# Shaping a minibinder for the Fowlpox virus Holliday junction resolvase

A tyrosine sits on a helix of the Fowlpox virus Holliday junction resolvase, in a patch where aromatic rings mix with charged side chains. That patch is the target of an 81-residue helical minibinder.

Target sequence: MIICSVDIGIKNPAYAIFNYDNTSNTIKLIAIEKSDWTKNWERSVARDLTRYNPDVVILEKQGFKSPNSKIIYFIKGFFYNSNTKVIVRNPTFKGGSYRNRKKQSIDVFIQKISEYTDYKNDILNKYTKLDDIADSFNLGLSYMESLLKKCKISKD

Starting binder sequence: NEERLQELEEILAETLAHKEMVKAALAEVIDELENGAGALTPERRWSLEAARAGLKQEIIDLEGEIAMERRGIARERRQQQ

Structure prediction before any mutation:
């Protein structure tokens, strides 16, 4: 199952692509990228989110007055009749200040990324700011961890 | 307690406001599709058709959230008697 988790924004969107094998319950990070949706944003979104033919697209819930809400509506409509499911999730990190949540996101990303890819150093060296890719990574990982927890309920 | 019930009711009010904003956005998209026909590029039409489908789906999702929130409020009221 290919999962695309998206940190929505016009200037600094990011997405992480995972392979989740629900037979072996293994998670692999296939790709993690920043993009730029400032020009022809609808086509740019469609291009980026179809690149790996995902089975699932994961979005973070936005406040309804957020300028990002139009992007969510477009993504839901773009995938409406496709085999791709769009899922909206609550924020991965809650409480504290904005700065603390961003630091927590980056720290968790750095701590965990080696579990899912051999290319940690290449990824960390490619980007000067890690916050957008960290948010996309943690959003996807949170979803897959929830799936693993549900499988575990069947027998412990 | 009364704080929990008030919090739940504030969440419901916000979800209802969200639904009304989405309905207004959908009406604008439908109007542009119907009344802009000859002036719409194929690219603009493609974008508006996706937005229309997405806004319709968002309304469905919000209706589900509203129903769940109303059940939660009803449950909390019974517990507080």

All structures and outcomes here reflect a computer model's picture of the interface, and none is a laboratory measurement.

The tyrosine is the target's Tyr73. The binder's first helix meets it and the target's loop residue Phe64, while the second helix reaches across the site from the target's Arg43 to its Lys61. Each round mutates the parent, meaning the best design so far, and mutations carry forward only if they improve on it.

1. What happens with arginine in place of Trp46 and aspartate in place of Glu58? Predicted binding is far weaker. In the parent's second helix, Trp46 lies against the target's Glu42, Arg43, Ala46, Phe74 and Phe78, while Glu58 touches the target's Tyr73 and forms a salt bridge with its Lys76. The variant cannot be placed reliably. Losing a broad aromatic ring or shortening the acid could each be responsible.

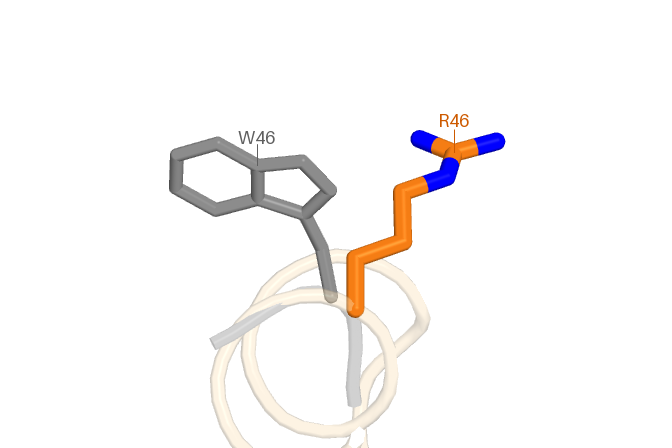
Arginine (orange) in place of the binder's Trp46 (gray), with the old binder overlaid on the new pose and no target residue, blue in other close-ups, near enough to draw. In every panel, a dashed line is a polar contact in that particular model; a bond that most other predictions lack is treated as absent in the text.

2. How does the binder fare with glutamate in place of both Gly54 and Asp61? It is predicted to bind much more weakly, and its position becomes uncertain. The parent's Gly54 only grazes the target's Tyr73, Lys76 and Gly77, and Asp61 pairs with that same lysine. There may be no room for a side chain at position 54, though this round cannot separate the mutations.

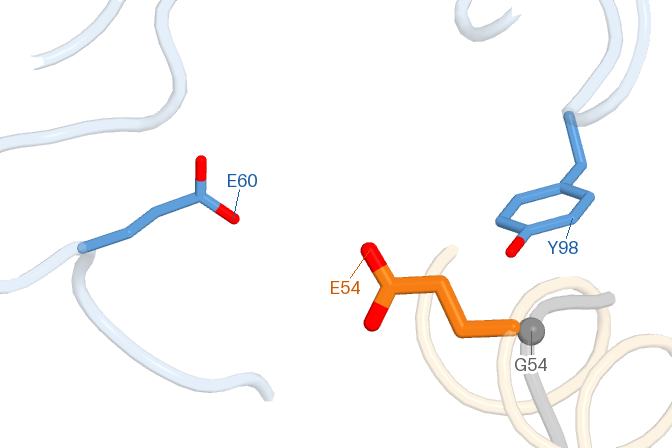
Glutamate in place of the binder's Gly54, with the old binder overlaid on the new pose and the target's Glu60 and Tyr98 drawn.

3. What does tryptophan in place of Met21 do? Predicted binding is about the same. This first-helix methionine rests on the target's Phe64, and tryptophan keeps that contact while also reaching Tyr73. The wider footprint brings no evident benefit, so methionine stays.

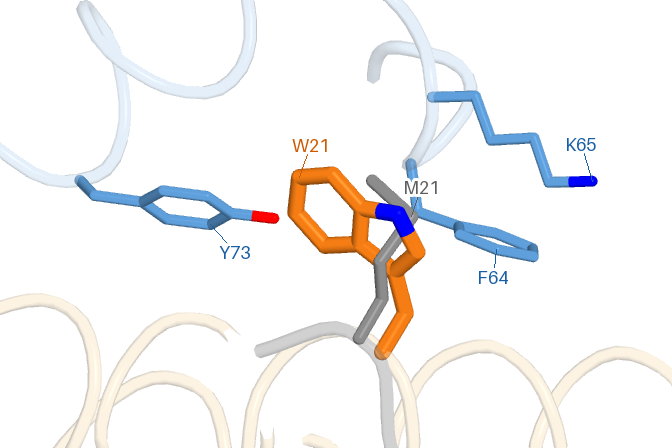
Tryptophan in place of the binder's Met21, beside the target's Phe64, Lys65 and Tyr73.

4. What about tyrosine in place of Ala53, with serine in place of Gly54? The pair makes predicted binding far weaker, with no dependable arrangement of the complex. The parent's Ala53 sits against the target's Gly77 and Tyr80. Small residues let helices approach closely, so extra bulk at either binder position could push them apart.

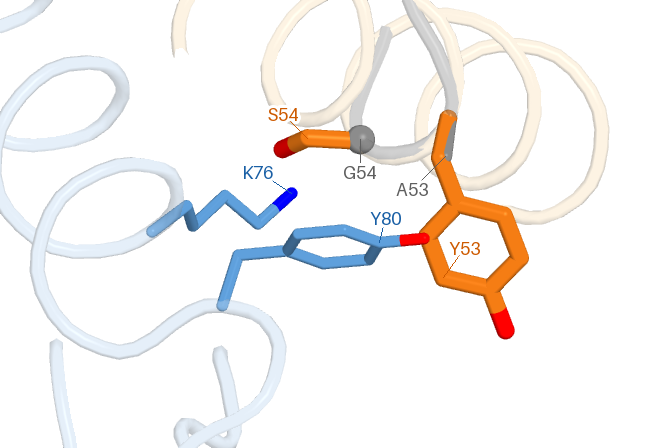
Tyrosine and serine in place of the binder's Ala53 and Gly54, with the old binder overlaid on the new pose and the target's Lys76 and Tyr80 drawn.

5. What follows from threonine in place of Glu10 and arginine in place of Trp46? Modelled binding is again much weaker, and the pose is unreliable. Glu10, on the binder's first helix, has no consistent contact with the target, so suspicion falls on the mutation shared with round 1. Charged arginine is probably a poor partner for the target's Phe74 and Phe78, although it is not tested alone.

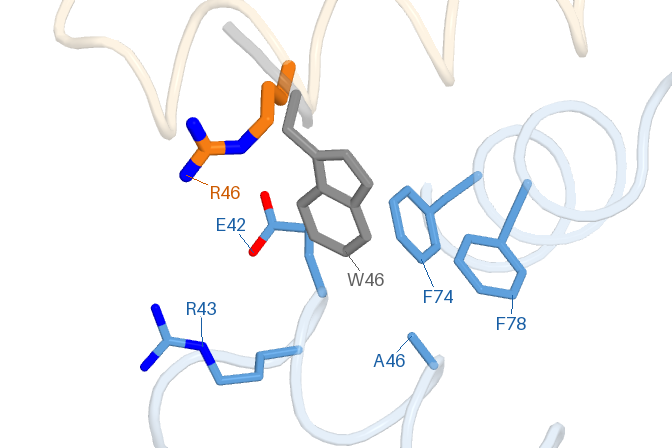
Arginine in place of the binder's Trp46, with the target's Glu42, Arg43, Ala46, Phe74 and Phe78.

6. What is the effect of phenylalanine in place of His18? Predicted binding weakens sharply. The binder's histidine leans on the target's Phe64 and hydrogen-bonds to its Tyr73, whereas the variant finds no convincing placement. Phenylalanine offers a ring without nitrogens for hydrogen bonding, which suggests that the polar link matters.

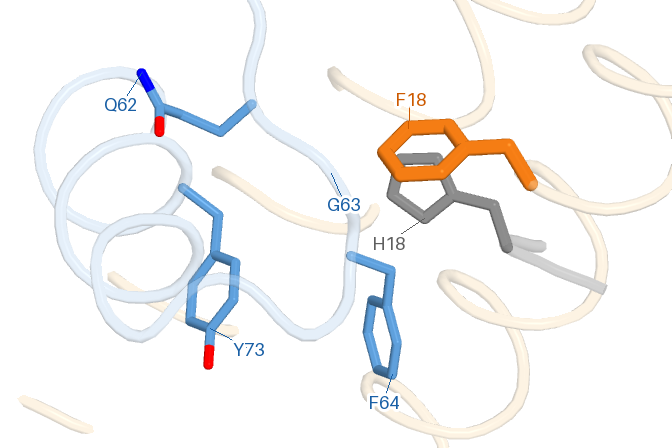
Phenylalanine in place of the binder's His18, near the target's Gln62, Gly63, Phe64 and Tyr73.

7. What comes of isoleucine in place of Ala50 and asparagine in place of Leu55? Predicted binding is far stronger, and this variant becomes the parent. Where alanine touches only the target's Phe74, isoleucine also reaches Gly77 and Phe78. Asparagine lies against the target's Tyr73, as leucine does. Fuller coverage of a hydrophobic patch is a plausible explanation, but the gain belongs to the pair.

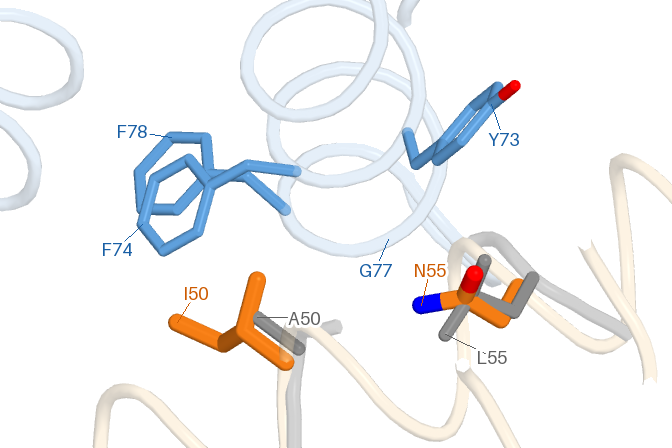
Isoleucine and asparagine in place of the binder's Ala50 and Leu55, with the target's Tyr73, Phe74, Gly77 and Phe78.

8. How do tyrosine in place of Val22 and methionine in place of Asn55 compare? They leave predicted binding roughly level and are not kept. Both positions still touch the target's Tyr73. The binder's Ala53 and Gln57 gain contacts with the target's Gly77 and Lys76, but its His18 loses the hydrogen bond, and its Met21 and Glu43 stop packing against the target's Phe64 and Arg43. The gains and losses may cancel.

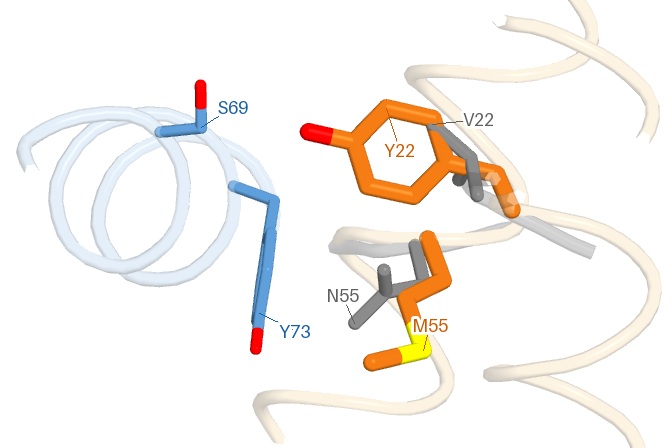
Tyrosine and methionine in place of the binder's Val22 and Asn55, beside the target's Ser69 and Tyr73.

9. What happens with serine in place of Gly54 and isoleucine in place of Glu65? The result is far weaker predicted binding and no trustworthy pose. Isoleucine cannot reproduce the salt bridge from the binder's Glu65 to the target's loop residue Lys61, and serine adds bulk where the helices pass close. Either could contribute.

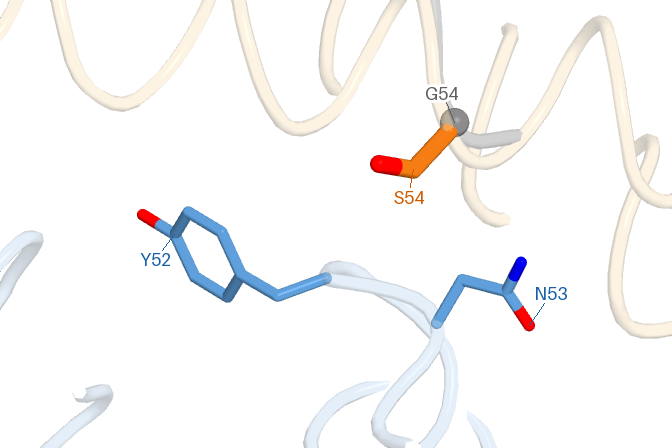
Serine in place of the binder's Gly54, with the old binder overlaid on the new pose and the target's Tyr52 and Asn53 drawn.

10. What does leucine in place of Met21 do? Computed binding hardly moves, and the parent stands. Leucine rests on the target's Phe64 as methionine does, while the binder's Ala53 and Gln57 pick up the target's Gly77 and Lys76. Together with round 3, this suggests that position 21 accepts hydrophobic side chains of quite different shapes.

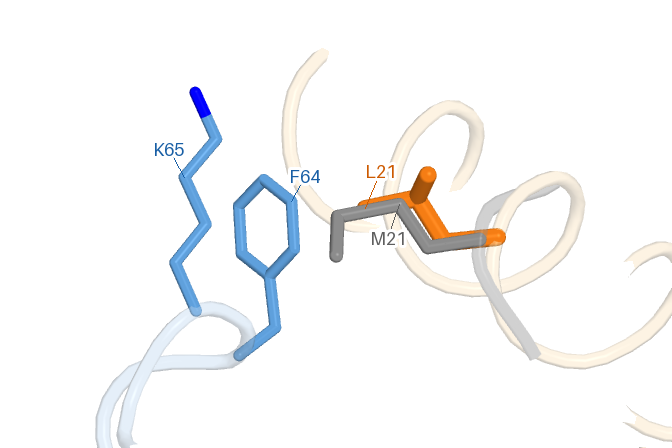
Leucine in place of the binder's Met21, next to the target's Phe64 and Lys65.

11. How does isoleucine in place of His18 fare? Binding is predicted to be much weaker. Isoleucine still touches the target's Phe64 but cannot hydrogen-bond to Tyr73, and the binder's Ala17 replaces Met21 against Phe64. With round 6, this argues for histidine's combination of shape and polarity. The bond alone may not explain it, since round 8 loses that bond at no net cost.

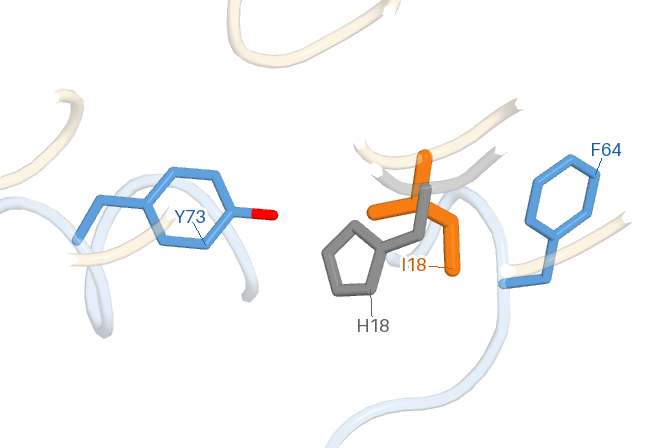
Isoleucine in place of the binder's His18, with the target's Phe64 and Tyr73.

12. What about serine in place of Gly54 on its own? Predicted binding is far weaker, and the binder has no well-defined position. Glycine's light touch on the target's Tyr73, Lys76 and Gly77 probably marks a gap too narrow even for serine. This mutation could account for rounds 4 and 9, leaving the effects of its companions there unknown.

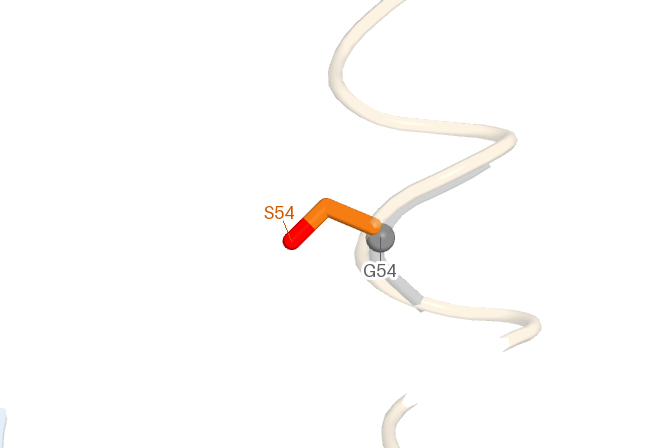
Serine in place of the binder's Gly54, with the old binder overlaid on the new pose and no target residue near enough to draw.

13. What is the effect of tryptophan in place of Glu43? It gives weaker predicted binding. Like glutamate, tryptophan lies against the target's Arg43, but it has no charge for a salt bridge. The binder's Trp46 also loses touch with that arginine, and its Glu65 no longer pairs with the target's Lys61. Bulk seems a poor substitute for charge here.

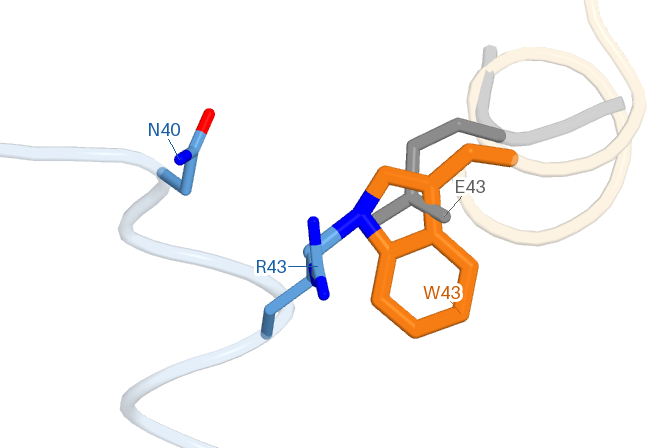
Tryptophan in place of the binder's Glu43, beside the target's Asn40 and Arg43.

14. And aspartate in place of Glu43? Predicted binding is essentially unchanged, so glutamate stays. The shorter acid keeps the salt bridge to the target's Arg43 without packing against it, the reverse of round 13, implying that charge is what counts. Elsewhere, the binder's Ala17 meets the target's Phe64, and its Ala53 leaves the target's Tyr80.

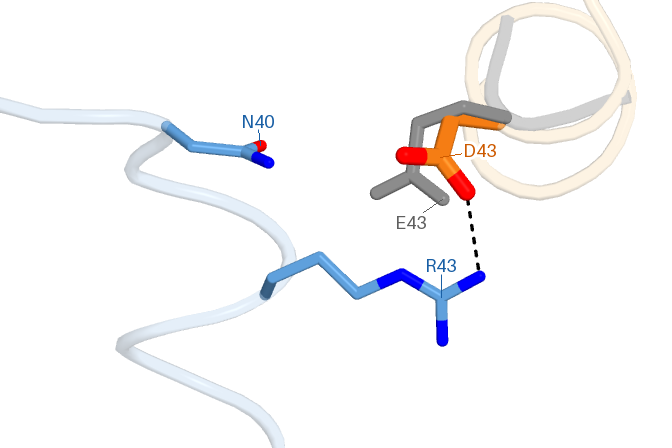
Aspartate in place of the binder's Glu43, beside the target's Asn40 and Arg43.

15. What comes of valine in place of Ala53? Predicted binding is slightly stronger, and the mutation is carried forward. In the parent, alanine touches the target's Tyr80, while valine covers Gly77 as well. The binder's Ala17 also gains contact with the target's Phe64. A little more hydrophobic bulk appears to fit beside the binder's Gly54.

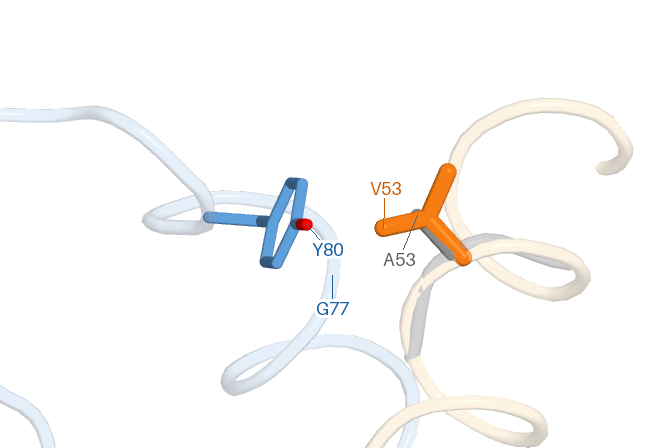
Valine in place of the binder's Ala53, with the target's Gly77 and Tyr80.

16. What does phenylalanine in place of Ala51 do? It makes modelled binding slightly stronger and is kept. Alanine only brushes the target's Phe74, whereas the ring settles among the target's Trp41, Lys70, Tyr73 and Phe74, largely aromatic surroundings that probably suit it. Meanwhile, the binder's Ser47 trades packing for a hydrogen bond to the target's Glu42, and its Met21 loses a contact with the target's Lys65.

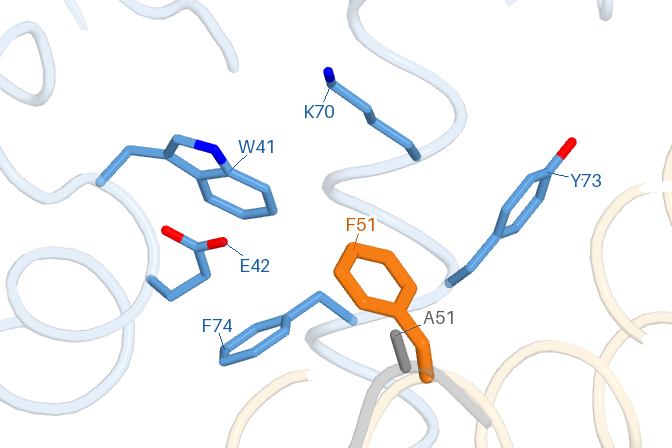
Phenylalanine in place of the binder's Ala51, among the target's Trp41, Glu42, Lys70, Tyr73 and Phe74.

The best design overall comes from round 16. It carries Ile50, Phe51, Val53 and Asn55, and it is predicted to bind far more strongly than the start, through a confidently modelled interface.

Final binder sequence: NEERLQELEEILAETLAHKEMVKAALAEVIDELENGAGALTPERRWSLEIFRVGNKQEIIDLEGEIAMERRGIARERRQQQ

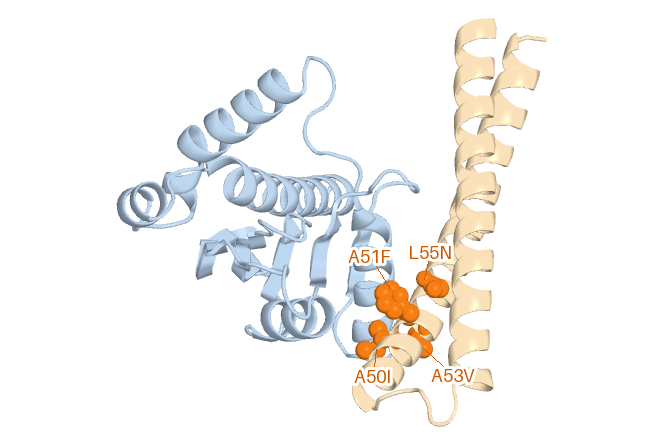
The whole final complex, with the target in pale blue, the binder in pale orange and the side chains that differ from the start as orange spheres.

So what does this target want? The predictions favor a hydrophobic face on the binder's second helix. Trp46 and Ile50 cover the target's Phe74 and Phe78, Phe51 reaches its Trp41 and Tyr73, and Val53 meets its Gly77 and Tyr80. Ile50 is supported only as a pair with Asn55. Position 54 does best as glycine, and on the first helix, position 18 does best as histidine.

Around that face, the favored designs keep an acid at binder position 43 for the target's Arg43. They also retain Glu58 and Asp61 for the target's Lys76 and Glu65 for its Lys61, though none of these is tested alone. Binder position 21 tolerates varied hydrophobic residues, and positions 22 and 55 seem to allow some latitude. The predictions argue against a side chain at 54, a purely hydrophobic residue at 18, trading charge for bulk at 43 and, probably, arginine at 46.